Mutating a minibinder against an Azospirillaceae PAS domain

The target was a PAS domain-containing protein from Azospirillaceae.

Target sequence: MRLLHDYWDILRGDRAFPNSSEIEVVDLPVSPGGVMLVDVAPNQMAFTLHWVGTDYVLWLRRDSTGLQLEDLPPSPNTVPFAQMLRRSADNGLPQTRSLPAVPSMTIPAAELVVLPLGGLDGKVARLLVGCAFDRKRRGLQVVG

Starting binder sequence: MSPKKRRKYLKLFYEDIEEVEYYYNHYNKLKKRGDDEEKIRIAEQELISAIKTLIFLIRKLLSN

Folding the sequences together gives this model.
């Protein structure tokens, strides 16, 4: 996730954050499977998961593209995830957090970064989320 | 779309085809052996997500 944060930081330059129009998943230095784009409502009270990479299915327990944050299946990670999104939208700053696995629910550990993106009014309008899930495509999957 | 960006989308498209094949085989393996219903449900959701990604990439490649 440092690669994604560094890409965002270079792109914004001396601005608080890049505009959302400057971001396309194809240009990111990370696998699209670990990327999520979250739309922030104009009043900054609602979050819609506009696009969710496939690596998130195991973590969120379903394909969540198009859902509102409040419609996600409950898990121990839903509250801290919502807090990260809200904080980044409110303060316009990156948020970084490691969240533990929940083995009883087959939920992997996650290292998350949330990076704010601007809209036309200069407020946060979208959040770029990246995650490195511990097991996915690491040494165990590459050993063949 | 520029030729450089089209090549990036094509690369992702071919990679996602392999992802769809992987998740399809994974889902069918779990289902055939009668695995845990929640694991089968999650595998189905992974396959659906990979297919949605494939459709997104196709739409980008077909747009100008």
């Amino acid at each position: 996730m440092r690669l994604l944060h560094d890409y965002w930081d270079i792109l914004r330059g001396d601005r608080a954050f890049p505009n959302s129009s400057e971001i396309e998943v194809v240009d990111l230095p990370v696998s699209p499977g670990g990327v999520m784009l979250v739309d922030v409502a104009p009043n900054q009270m609602a979050f819609t998961l506009h696009w969710v990479g496939t690596d998130y299915v195991l973590w969120l327990r379903r394909d969540s593209t198009g859902l509102q944050l409040e419609d996600l299946p409950p898990s121990p990670n839903t509250v801290p995830f919502a807090q990260m999104l809200r904080r980044s939208a409110d303060n316009g700053l990156p948020q970084t957090r490691s969240l533990p696995a929940v083995p009883s629910m087959t939920i992997p550990a996650a290292e998350l970064v949330v990076l704010p993106l601007g809209g036309l009014d200069g407020k946060v309008a979208r959040l770029l989320v990246g995650c490195a899930f511990d097991r996915k495509r690491r040494g165990l999957q590459v050993v063949g | 779309m520029s030729p450089k960006k089209r090549r990036k989308y094509l690369k992702l498209f071919y990679e996602d085809i392999e992802e769809v094949e992987y998740y399809y085989n994974h889902y069918n393996k779990l289902k055939k052996r009668g695995d845990d219903e929640e694991k089968i449900r999650i595998a189905e959701q992974e396959l659906i997500s990979a297919i949605k990604t494939l459709i997104f990439l196709i739409r980008k490649l077909l747009s100008n």

Every structure and binding effect described here was predicted by computation rather than measured.

Benchmarked against the starting design, our incumbent, R41K+E46D ranked far lower for predicted binding. On the binder's second helix, R41 had hydrogen-bonded to the backbone of target R61 despite their like charges, and E46 had rested against target V57. Both mutations kept the charge but shortened the reach, which may have mattered. The mutant had no reliable pose.

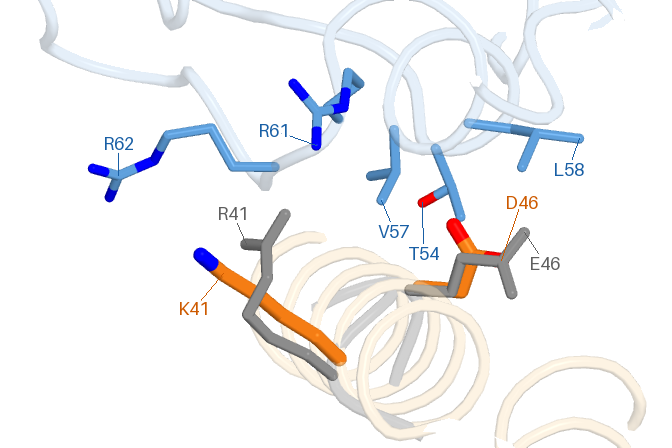
R41K+E46D near target V57 and R61, with old side chains gray, new ones orange and target residues blue. Throughout, dashed lines are the polar contacts of just the one model drawn; some don't hold up in repeat predictions, and the text doesn't count them.

The predicted effect of K8F+Q45R on binding was severely detrimental. Binder K8, on the first helix, had formed a salt bridge with target D27, while Q45, on the second, had lain against target R62 and hydrogen-bonded to the D63 backbone. No trustworthy pose emerged, but phenylalanine cannot form that bridge, and arginine may have been repelled by R62.

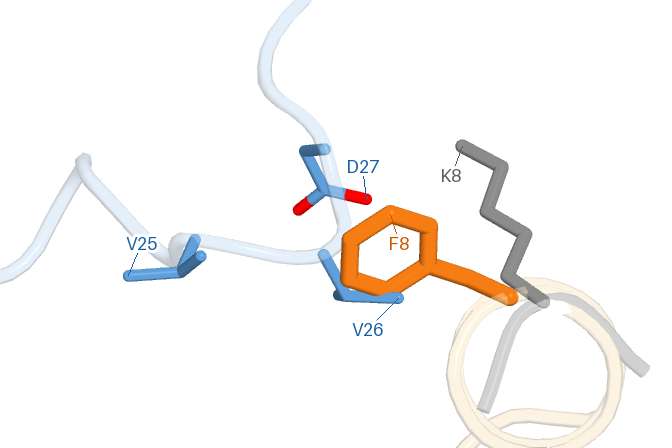
K8F beside target V26 and D27.

The computed effect of E19D+R41P on binding was strongly negative. Binder E19 had no steady partner at this stage. Proline at 41 removed the side chain that reached target R61 and probably distorted the helix, though the mutant's placement was too uncertain to tell.

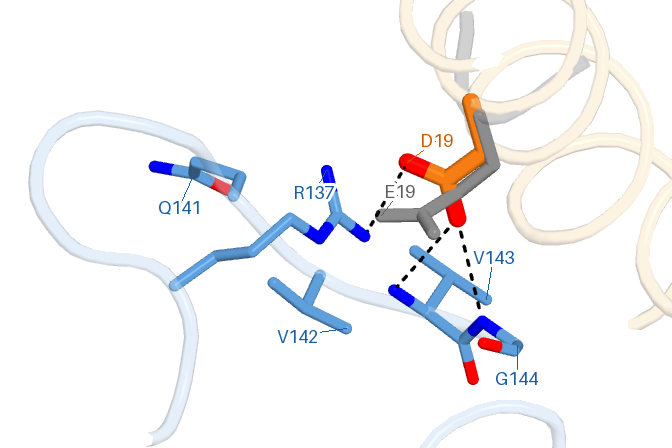
E19D with target R137 and Q141 through G144.

For K5S+R41Q, predicted affinity declined sharply, and the binding mode was unresolved. Binder K5 had bridged to target E24 and D27 while leaning on V26. A short, neutral serine seemed a poor match for that acidic pair, although losing binder R41 may also have contributed.

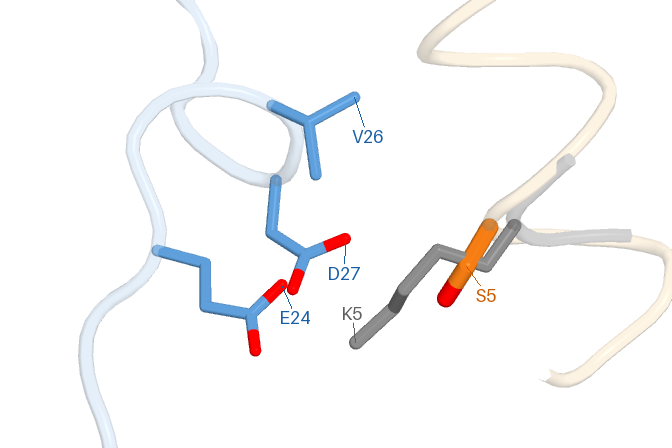
K5S beside target E24, V26 and D27.

Judged against the incumbent, the modelled hold of Q45E+T53V was far looser, with no dependable pose. Glutamate would have put a negative charge beside target D63, and valine removed the hydroxyl from a threonine that had only grazed target W51 and T54.

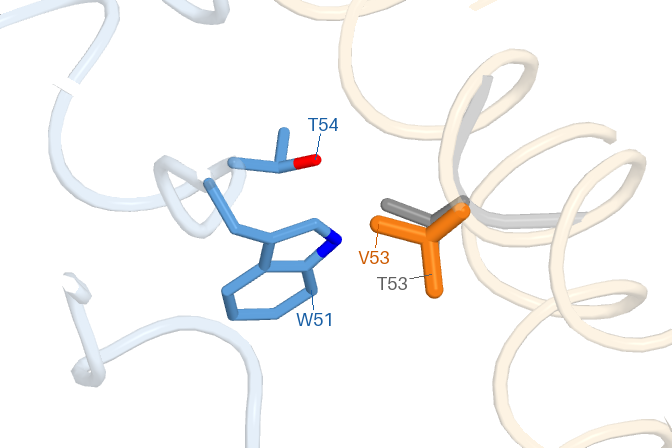
T53V near target W51 and T54.

A50H+T53V ranked below the incumbent for predicted binding. The backbone of binder A50 had hydrogen-bonded to target T54, an approach close enough that histidine may not have fitted. The mutant could not be placed reliably, so crowding remained a guess.

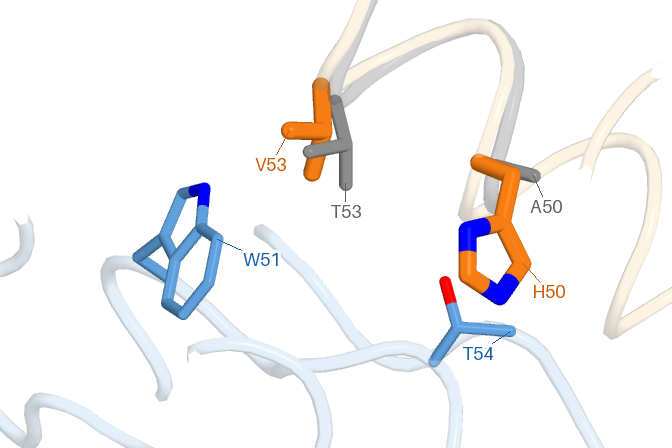
A50H+T53V near target W51 and T54.

The effect of E19P+E38R on predicted binding was very unfavorable. Proline risked kinking the binder's first helix, and arginine at 38 reversed the charge that had paired with target R61. Either could have explained the lack of a well-defined complex.

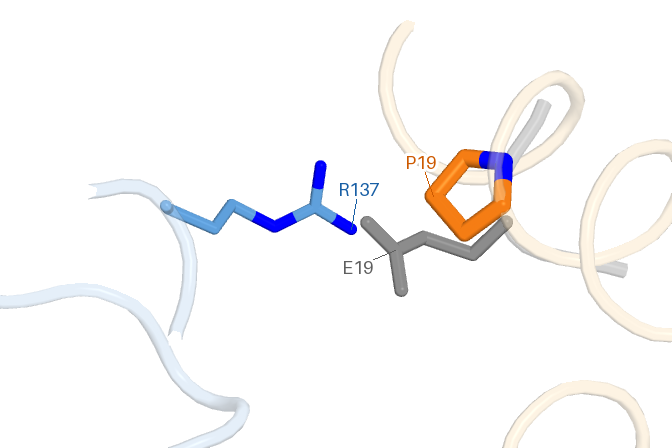
E19P near target R137.

K5N+T53W had a negative effect on computed binding. The binder adopted a different pose, with W53 lying against target L3, D6, Y7, I10 and P29, while N5 kept none of the lysine's salt bridges. The tryptophan's new, largely hydrophobic surroundings apparently did not repay what was lost.

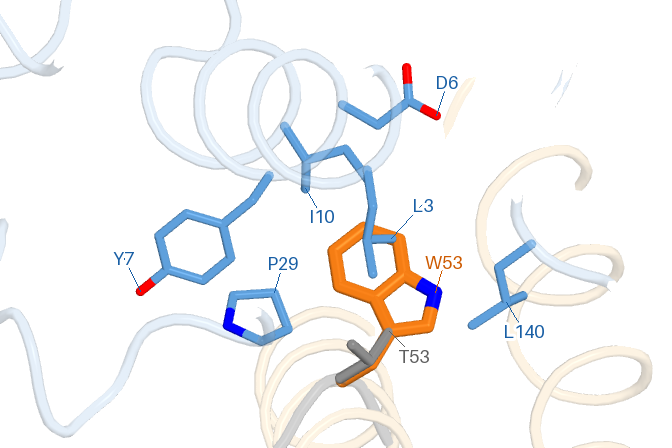
T53W with target L3, D6, Y7, I10 and P29, the old binder laid onto the new pose.

For L12I+Q45W, predicted affinity fell steeply, and no convincing pose remained. Binder L12 had nestled against target V26 and P32. Isoleucine's different branching may have spoiled that fit, or tryptophan may have been too bulky for the glutamine's place beside target R62 and D63.

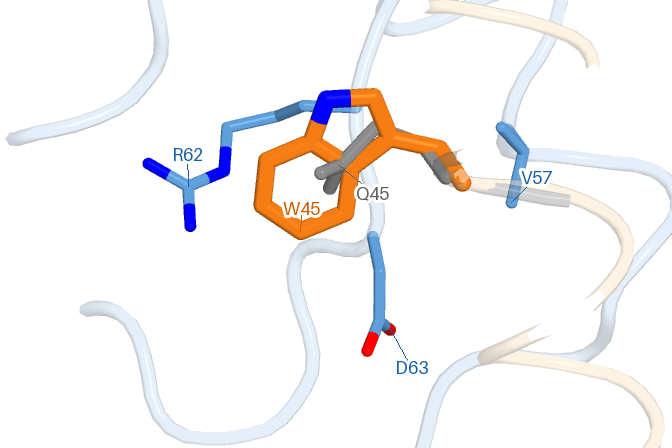
Q45W with target V57, R62 and D63.

The modelled grip of I48V+A50L was much looser than the incumbent's. Binder I48 had merely brushed target D63, whereas A50 had sat close against target T54. Bulk at 50 was again a suspect, but with two mutations and an uncertain pose it could not be singled out.

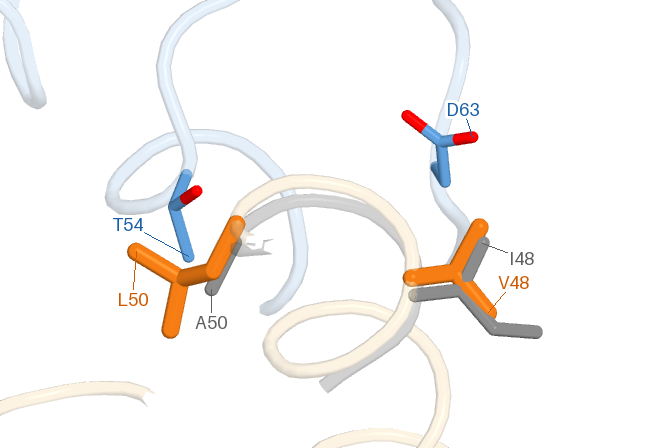
I48V+A50L near target T54 and D63.

Set against the incumbent, K29Y+Q45E ranked lower for predicted binding. Binder position 29 made no lasting contact before or after. E45 kept the glutamine's packing against target R62 and its hydrogen bond to the D63 backbone, but brought a like charge close to D63, and binder K52 stopped packing there. Repulsion was a plausible cause.

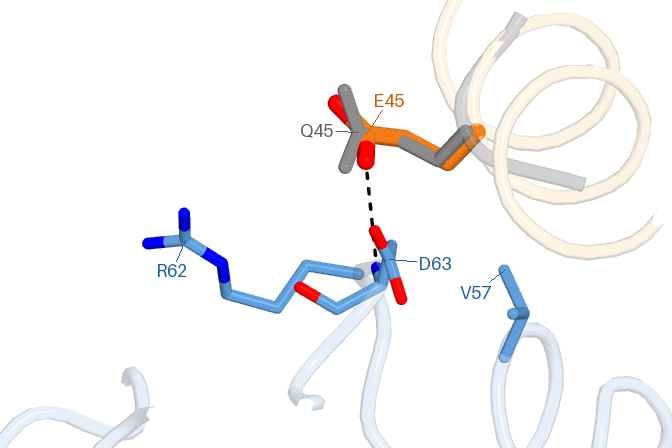
Q45E with target V57, R62 and D63.

The predicted effect of Y9H+S49R on binding was highly detrimental. Binder Y9 had rested on target V26, and S49 had tucked against target T54 and D63, hydrogen-bonding to T54. Arginine may have been too large for that spot despite the nearby acid, though the new contacts could not be established.

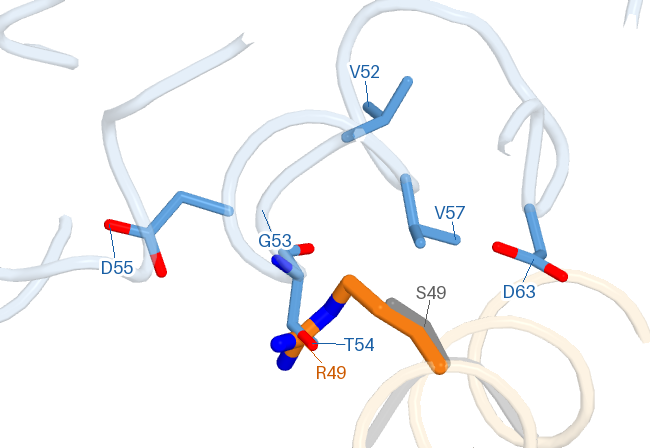
S49R among target G53, T54, D55 and D63.

The computed effect of T53Q+F56Y on binding was positive, and this mutant became the incumbent. Where threonine had hardly reached, binder Q53 packed against target W51 and hydrogen-bonded to both the backbone and side chain of T54. A turn further along the second helix, Y56 met target V26 and W51, whereas phenylalanine had had no steady partner. Extra reach probably helped, though neither mutation was tested alone. On the first helix, K8 gained hydrogen bonds to the backbone of target V26 and D27, and Y9 gained one to D27, while K5 let go of target E24 and V26.

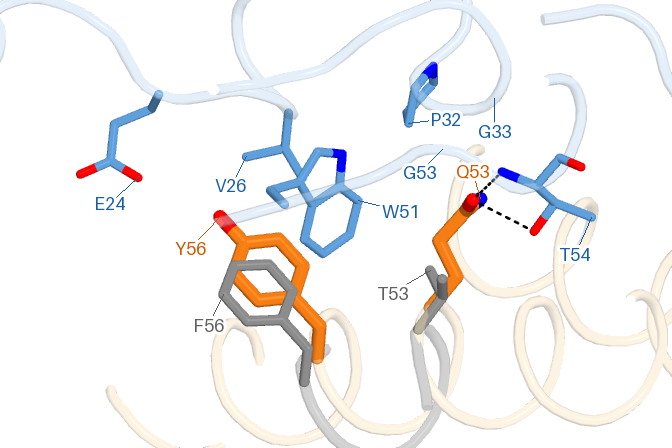
T53Q+F56Y with target V26, W51 and T54.

For E38D+L57T, predicted affinity improved, and both mutations were carried forward into a new incumbent. Binder D38 kept the salt bridge to target R61 without the glutamate's packing, and T57 gave up the leucine's faint touch on target V26. Binder K5 regained target E24 and V26, and K8 recovered its salt bridge to D27, while the recently gained hydrogen bonds of K8 and Y9 disappeared. The local contacts did not explain the gain; a subtle reseating of the binder might have.

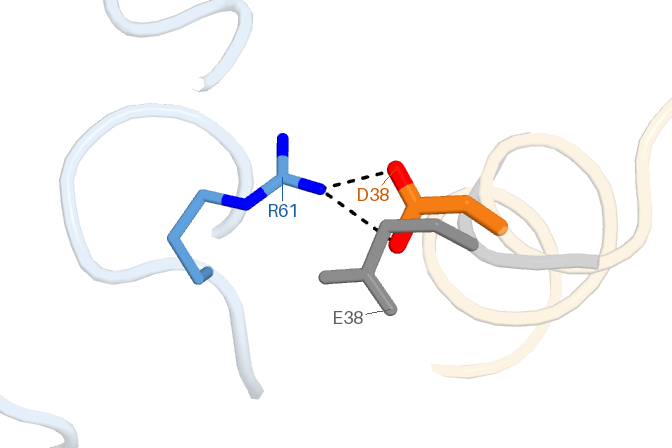
E38D beside target R61.

Judged against this incumbent, the modelled hold of E15D+E18R was neither appreciably firmer nor looser. Neither first-helix position engaged the target steadily before or after, which probably explained why even a charge reversal was tolerated. The mutations were not kept.

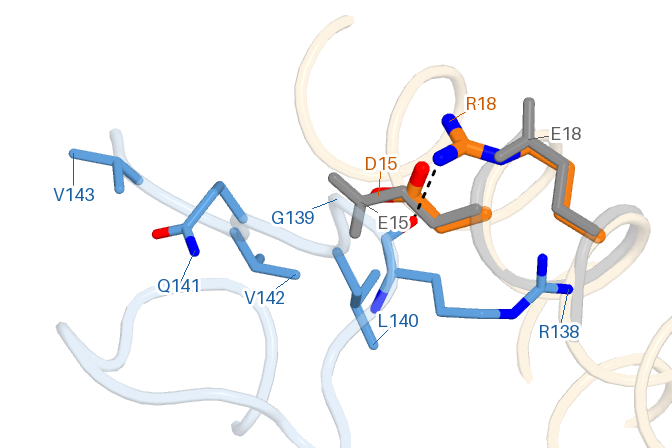
E15D+E18R with target R138 through V143.

K5N+Q45Y ranked far below the incumbent for predicted binding and had no credible pose. Asparagine lacked the charge that had tied binder K5 to target E24 and D27, and tyrosine probably could not reproduce the hydrogen bond from Q45 to the backbone of target D63.

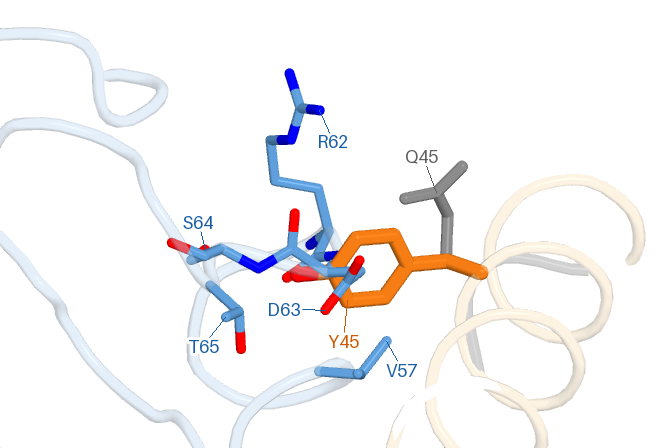
Q45Y near target R62, D63 and T65.

The effect of Q53T+T57D on predicted binding was strongly detrimental. Restoring threonine at binder position 53 traded packing against target W51 for glancing contacts with W51, V52 and T54. Binder D57 brought a charge to the edge of W51, and K5 lost its packing against target V26. This fitted a useful role for Q53, but the aspartate could equally have been responsible.

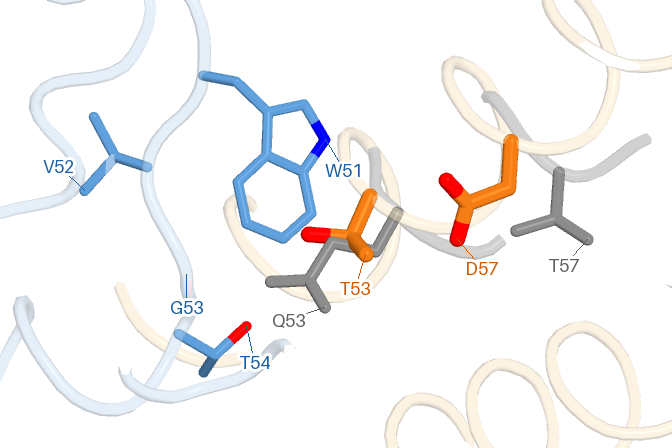
Q53T+T57D with target W51 through T54.

The best design overall was E38D+T53Q+F56Y+L57T, which ranked far above the start for predicted binding and had a confidently modelled interface.

Final binder sequence: MSPKKRRKYLKLFYEDIEEVEYYYNHYNKLKKRGDDEDKIRIAEQELISAIKQLIYTIRKLLSN

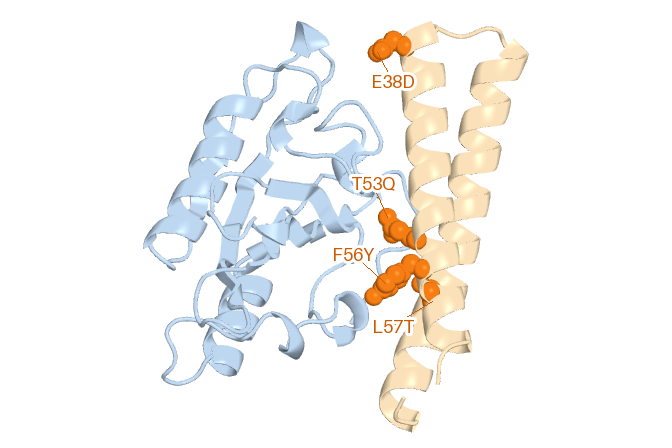
The whole final complex, with the target pale blue, the binder pale orange and the mutated side chains as orange spheres.

For this target, the predictions favored complementary charges around a closely fitted center. On the binder's first helix, that meant lysines at 5 and 8 for the target's acidic E24 and D27 patch, with Y9 hydrogen-bonding to E24 and covering V26. Further along in the final model, binder E19 paired with target R135 and R138, while Y22 and Y23 lay against R138. On the second helix, it meant an acid at 38 and a hydrophobic I42 for target R61, E46 against target V57, and K52 for target D63.

At the center, the favored binder had a neutral glutamine at 45 for the backbone of target D63, small residues at 49 and 50 beside target T54, and glutamine at 53 against target W51. That glutamine arrived with Y56, whose own contacts were not evident in the final interface. The predictions argued against charge or bulk at 45, large side chains at 49 and 50, proline within the helices, and removing the salt-bridging charges at 5, 8 or 38. Every mutant replacing R41 also fared poorly, although that residue was not among the final contacts. Because the mutations always came in pairs, each preference for a single position remained an inference.